# Designing a minibinder against a MarR-type protein

The binder covers a mostly helical surface that mixes exposed hydrophobic side chains with charged and polar ones. That surface belongs to an HTH MarR-type domain-containing protein from Anaerolineaceae.

Target sequence: MEEIRKKYFEVFEKAMGQIMQRSMRSFWQYTKEQGLSMTQMVALRHIHYNQDCNISQISEELGVTTAASSQLLDRLVQQGLIARRENPNDRRHKQLVLTERGRLILTESTVARQQWLYQLVDRLSVEEMEQIIQALELITERMKEIEPV

Starting binder, 71 residues: RRRRPPFENVEDLDELLDFDFDFDGVTSERDRRIFAAVPGVFLYLMSDGPDEELTRARRAAFRTLRDLAAE

The predicted pose of the binder on its target:
């Protein structure tokens, strides 16, 4: 009993760590291929989900000075990923919005995190895929029984 | 209360986030702290929509990275 529990935890921790590492590597490789940095991706995502976003909010979210945020935002505008839009209800600040290209970057980055899965599946037999599916379905079903209150 | 100074330039933050994802040889306390912080940023970035818990985790990760930069 103790030996199987120990082996289970060791295998599970190793597998989860490798999955996380590969997902992060796939996402990172995509951002490098686009000529983007991680802070640029955080800024794009924040602007996408926060419609009244301004430079002060970006500075707070990134933990950088306002001067650093201004330089980052100007670069994103120059790359065609964001735009400044007039806000008729706030004369002091323009709104930051994603362009079509900026939205595409976010969509593609989400898919990129799974690229390693497609490479892995080409190396699995049908029987191996079935075993993995059964194990994953068991785990997700049992996780419902430990949901916090 | 300890307040973390903001990064004066984005490149200092990006250097910490450009951590080598080959984690086989995590040997220093600094590497362990980066390794603990970086996944919060990636989980935030890889999620499919707004998530208050992931946003909180990403903010905590950035605070940890600022502590590391100030040392």

Every structure and binding effect described here is a computational prediction, not a measurement. Each trial alters the best design so far, called the reference. Changes always refer to binder residues.

## P5R, F7Y and E8D

Does binding drop with P5R, F7Y and E8D? No, it is predicted to hold steady, and the reference stays. In helix 1, Y7 keeps the backbone hydrogen bond to target T65 but loses F7's contacts with target G63 and V64. Position 8 only grazes the target and position 5 makes no lasting contact, suggesting a tolerant edge.

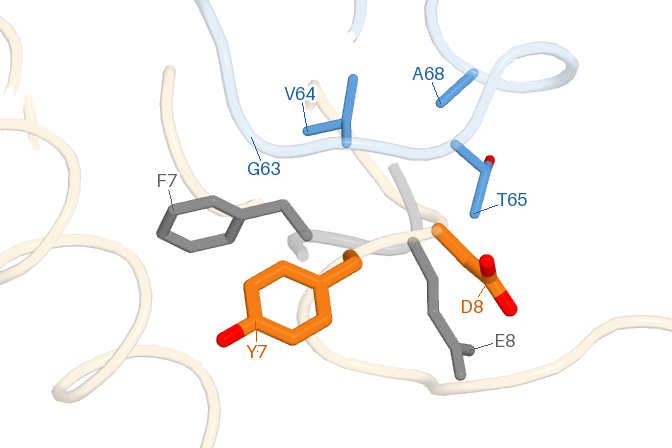
F7Y and E8D beside target G63, V64, T65 and A68, with old side chains gray, new ones orange and target residues blue. These views use one predicted model apiece and draw its polar contacts as dashes; a bond that most other predictions lack is treated as absent in the text.

## F42L, L43V, D48F and R66K

Keep or toss F42L, L43V, D48F and R66K? Toss; predicted binding worsens sharply. In the reference, F42 of helix 2 rests against target M24, F27 and M38, and L43 against target M20. Shrinking both may underfill this hydrophobic patch, but the variant cannot be placed reliably, so the cause is uncertain.

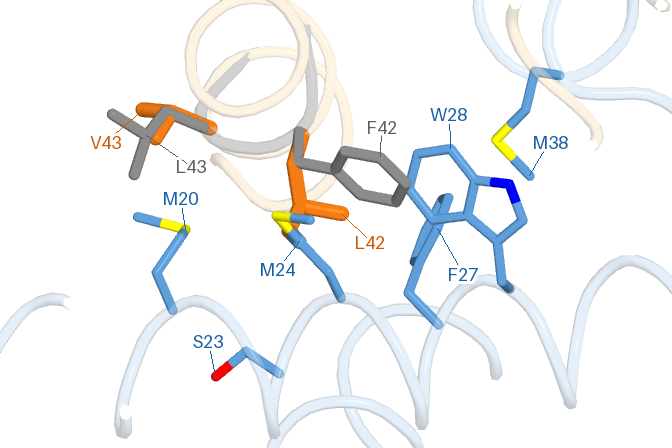
F42L and L43V with target M20, S23, M24, F27, W28 and M38.

## N9W, G49Q and R58K

How does the design fare with N9W, G49Q and R58K? It probably underperforms the reference. In helix 3, K58 retains the salt bridge to target E61 but loses arginine's hydrogen bond to that residue's backbone and its packing on target V42. Binder Q49 touches target Y49 but gives up glycine's backbone bond to target R45. Either loss could matter, while W9 only skims the surface.

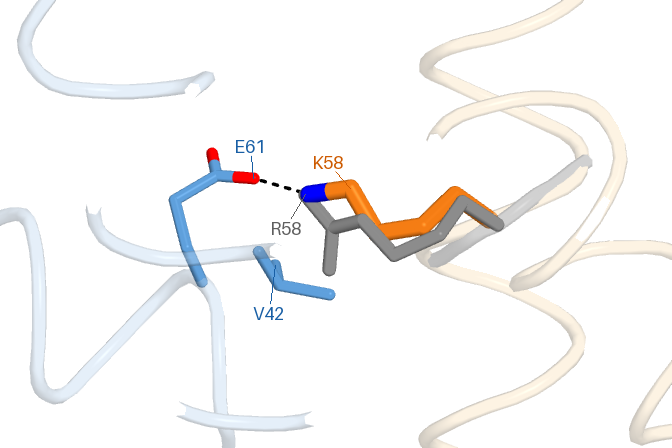
R58K with target V42 and E61.

## D14S, V38F and Y44L

Do D14S, V38F and Y44L weaken or strengthen the association? They are predicted to weaken it greatly, leaving no dependable model of the complex. Binder D14 had hydrogen-bonded to target S37 and T39, and Y44 had lain against target R45. Serine may be too short to replace that carboxylate, though the other changes could also be responsible.

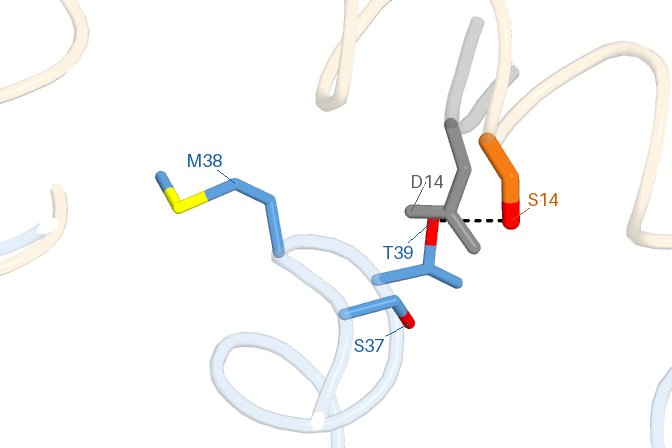
D14S with target S37, M38 and T39.

## D18G, V38I, R58Q and F62V

Does binding fall with D18G, V38I, R58Q and F62V? Yes, in the prediction it falls. Neutral Q58 still bonds to the backbone of target E61 but cannot form a salt bridge. Positions 58 and 62 both lose target V42, and G18 nearly lets go of target W28. Thinner packing and the missing charge are plausible causes.

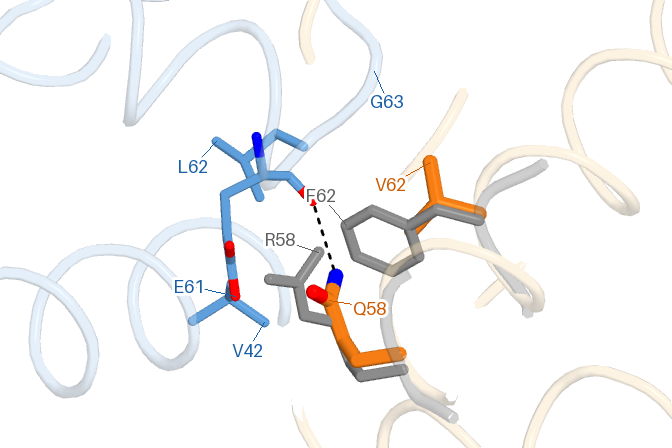
R58Q and F62V with target V42, E61, L62 and G63.

## F7L, D14E and D18E

Are F7L, D14E and D18E worth keeping? It makes little predicted difference, so the reference stands. E14 still hydrogen-bonds to target S37 and T39, E18 still meets target W28, and L7 preserves the backbone bonds to target G63 and T65. Either acidic side chain appears to suit the hydroxyls facing position 14.

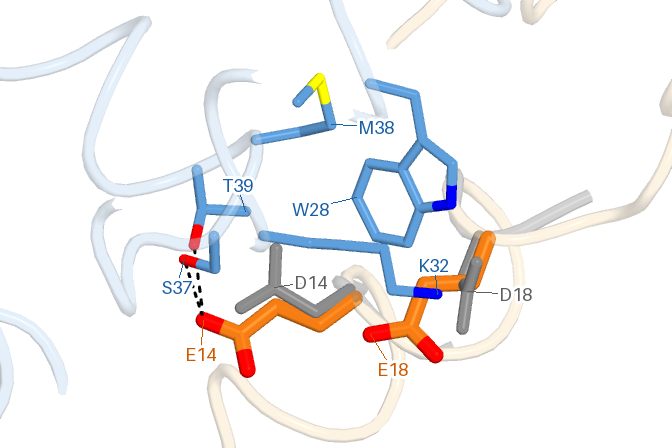
D14E and D18E with target W28, K32, S37, M38 and T39.

## N9S, A36R and V38E

How do N9S, A36R and V38E compare with the reference? They probably match it and are not adopted. S9 brushes target A68 as asparagine did, while R36 and E38 make no lasting contact. These positions contribute little to this interface, which may explain why they accept polar replacements.

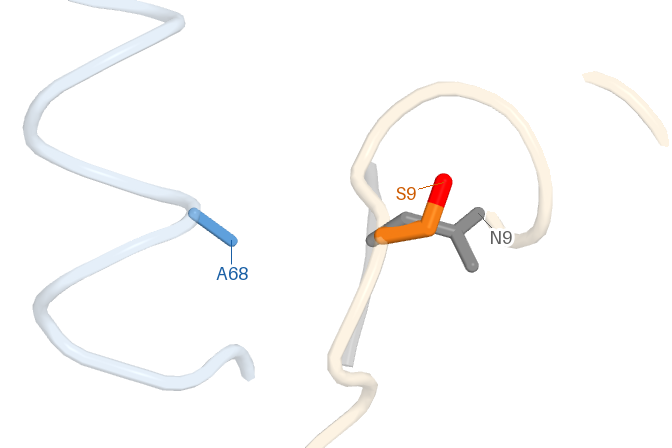
N9S beside target A68.

## F21Q, F42D and L43V

Do F21Q, F42D and L43V loosen or tighten the complex? They loosen it considerably in the prediction. In the loop after helix 1, glutamine loses F21's packing on target M24 and its backbone bond to target Q21. D42 keeps target M24 but loses F27 and M38. Replacing aromatic rings with polar groups likely serves this greasy patch poorly.

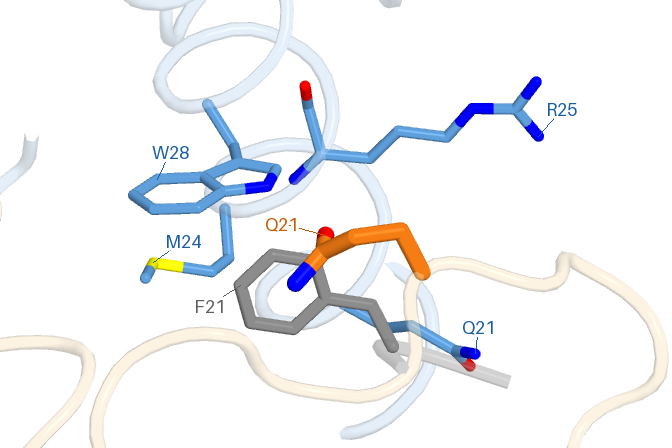
F21Q with target Q21, M24, R25 and W28.

## L13Y, Y44F and M46L

Does binding decline with L13Y, Y44F and M46L? Yes, the predicted decline is steep. Yet F44 still meets target R45, L46 still meets target F27 and R113, and Y13 adds a hydrogen bond to the backbone of target L62. The contacts do not explain this result.

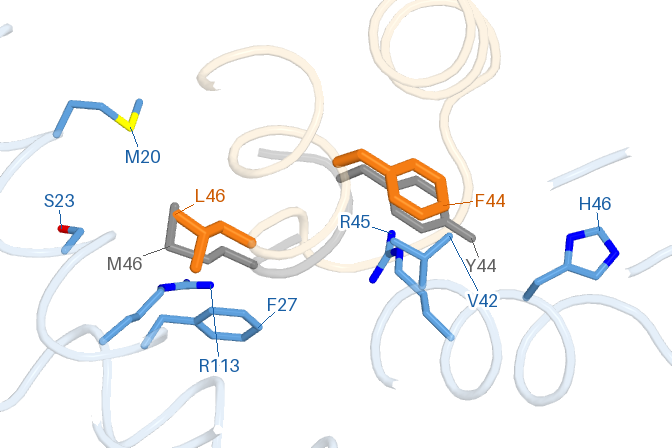
M46L and Y44F with target M20, S23, F27, V42, R45, H46 and R113.

## L17I, D48E and R59E

Keep or discard L17I, D48E and R59E? Discard; modelled binding worsens. R59E replaces a salt bridge to target E61 with a nearby negative charge, a likely source of repulsion. E48 also loses the backbone bond to target Y49, whereas I17 preserves the packing on target M38.

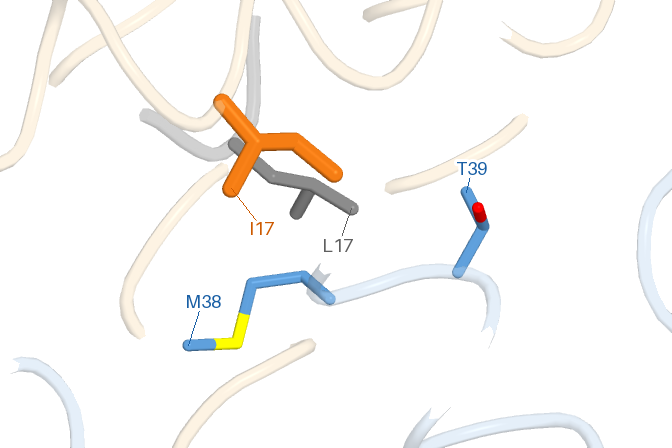
L17I with target M38 and T39.

## N9E, F42Y, M46A and D48P

What do N9E, F42Y, M46A and D48P do to the design? It probably outperforms the reference, and all these changes carry forward. Y42 keeps target M24 and F27, leaves M38, and reaches M20, S23, W28 and R113. The smaller A46 gives up target F27 but holds its backbone bond to R113, possibly making room for the tyrosine. P48 keeps the backbone bond to target Y49, and E9 only grazes the surface. Broader aromatic packing is a plausible explanation, though no change is tested alone.

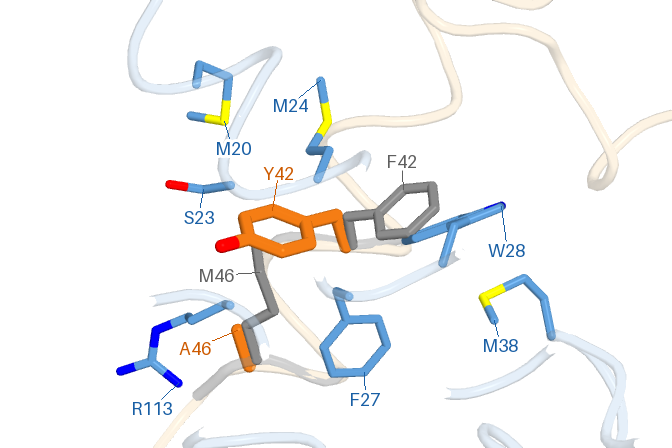
F42Y and M46A with target M20, S23, M24, F27, W28, M38 and R113.

## F23M, F35Y and P39V

Do F23M, F35Y and P39V weaken or strengthen binding? They are predicted to strengthen it, giving a new reference. Y35 settles against target M24, where phenylalanine had no lasting contact. V39 touches the same methionine as proline did and may make helix 2 more regular, while M23 eases away from target Q21. The gain may come from enclosing target M24 more fully.

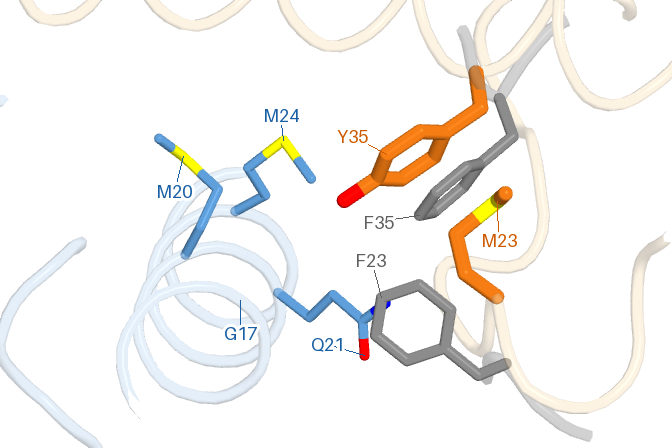
F23M and F35Y with target G17, M20, Q21 and M24.

## D18G, P50N and T55D

Does binding drop with D18G, P50N and T55D? Yes, it is expected to drop. Binder D18 forms a salt bridge with target K32 in the current reference, and glycine removes it. D55 brings a negative charge near target E61, while N50 still touches target Y49. The loss may therefore be electrostatic.

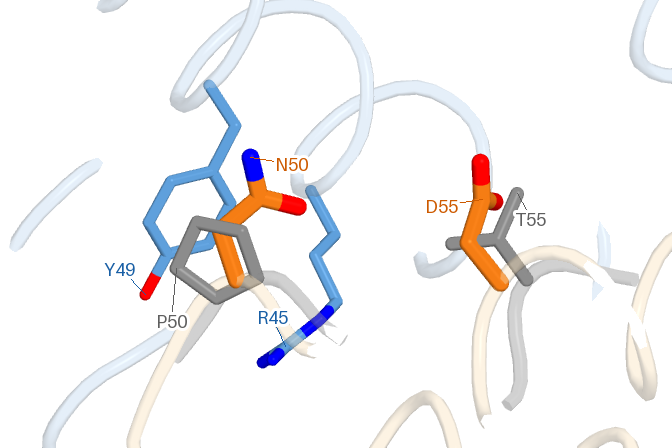
P50N and T55D with target R45 and Y49.

## F21Y, V38T and Y44V

Keep or toss F21Y, V38T and Y44V? Toss; predicted binding is far worse. Y21 gains a hydrogen bond to target W28 but stops packing on R25. T38 slips from target W28, and V44 loses target V42. The new bond apparently cannot offset the reduced packing.

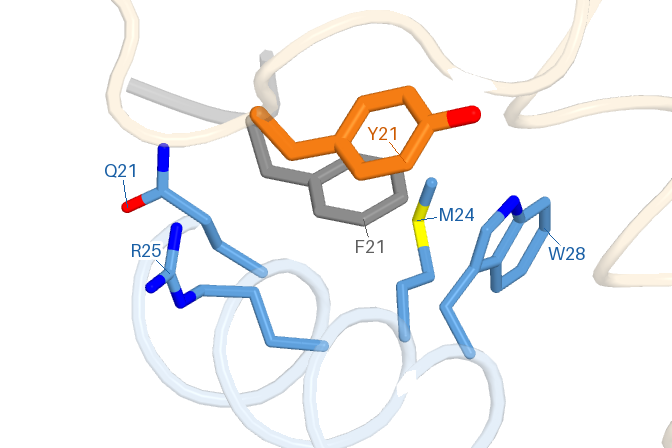
F21Y with target Q21, M24, R25 and W28.

## F7A, D12G and L43F

How does the binder fare with F7A, D12G and L43F? It probably beats the reference and takes its place. F43 packs against target M20, which leucine had come to touch only lightly. A7 surrenders the contacts with target G63, V64 and T65, but binder E9 now meets V64 and bonds to the backbone of T65. G12 stays clear of the target. Both the larger ring and the rearranged start of helix 1 could contribute.

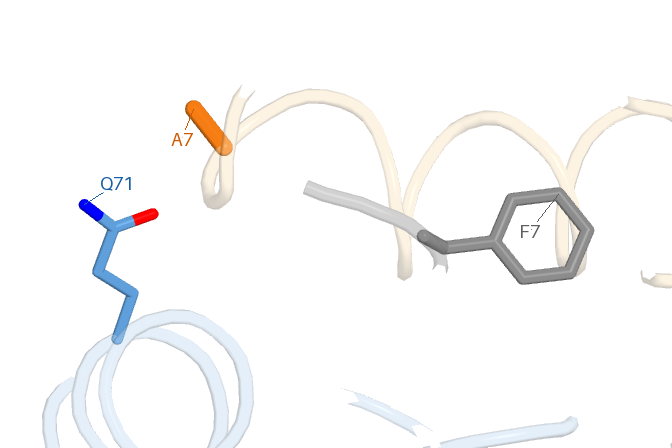
F7A near target Q71, with the old binder overlaid on the new pose.

## E9W, D22E, Y35L and R59M

Do E9W, D22E, Y35L and R59M weaken or strengthen the association? They weaken it markedly in the prediction. W9 loses glutamate's hydrogen bonds to target T65, L35 leaves target M24, and M59 cannot pair its charge with target E61, being neutral. Only E22 preserves its role, a salt bridge to target R25. The other losses may add up.

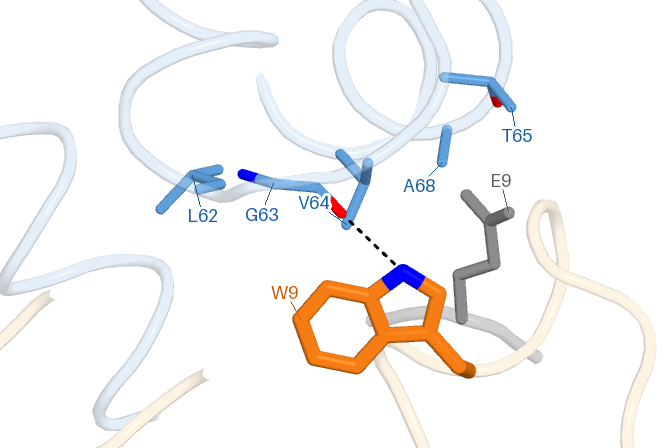
E9W with target L62, G63, V64, T65 and A68.

## G49I, R58T and R66N

Does binding fall with G49I, R58T and R66N? Yes, it is predicted to fall a long way. I49 loses the backbone bond to target R45, and the short T58 loses target V42 and barely reaches E61. N66 still bonds to the backbones of target L62 and G63, though it no longer packs on G63. Every trial replacing G49 or R58 fares worse, suggesting that both matter, although neither is changed alone.

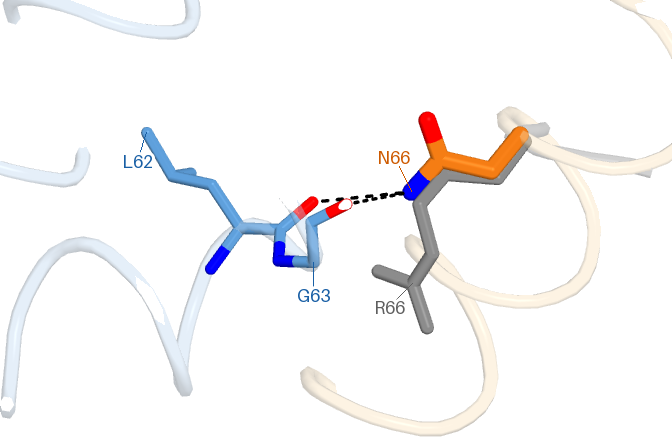
R66N with target L62 and G63.

## What this target wants from a binder

The best design carries F7A, N9E, D12G, F23M, F35Y, P39V, F42Y, L43F, M46A and D48P. It is predicted to bind far better than the starting design, with a confidently modelled interface.

Final binder: RRRRPPAEEVEGLDELLDFDFDMDGVTSERDRRIYAAVVGVYFYLASPGPDEELTRARRAAFRTLRDLAAE

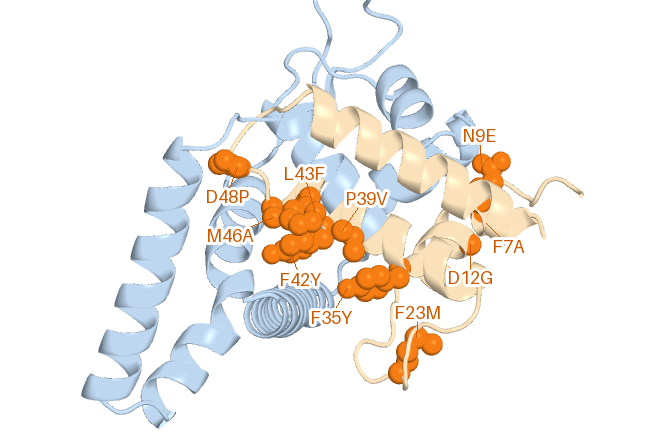
The final complex, with the target pale blue, the binder pale orange and side chains that differ from the start as orange spheres.

The predictions favor aromatic and hydrophobic cover over target M20, M24, F27 and W28, supplied by binder F21, Y35, Y42 and F43, with valines at 38 and 39 and a small residue at 46. Alongside, binder Y44 and L45 pack against target V42 and R45, F62 covers target V42 and L62, and G49 offers its backbone to target R45.

Around that core, they favor complementary polar groups. Binder acids at 14 and 9 meet target S37 and T39, and T65, respectively, while those at 18 and 22 pair with target K32 and R25. Arginines at 58 and 59 face target E61, and R66 reaches the neighboring target backbone.

The predictions argue against acids near target E61, small or charged replacements for the ring at binder position 42, and substitutions at 21, 44, 49 or 58. Because the changes come in groups, these preferences remain inferences about individual positions.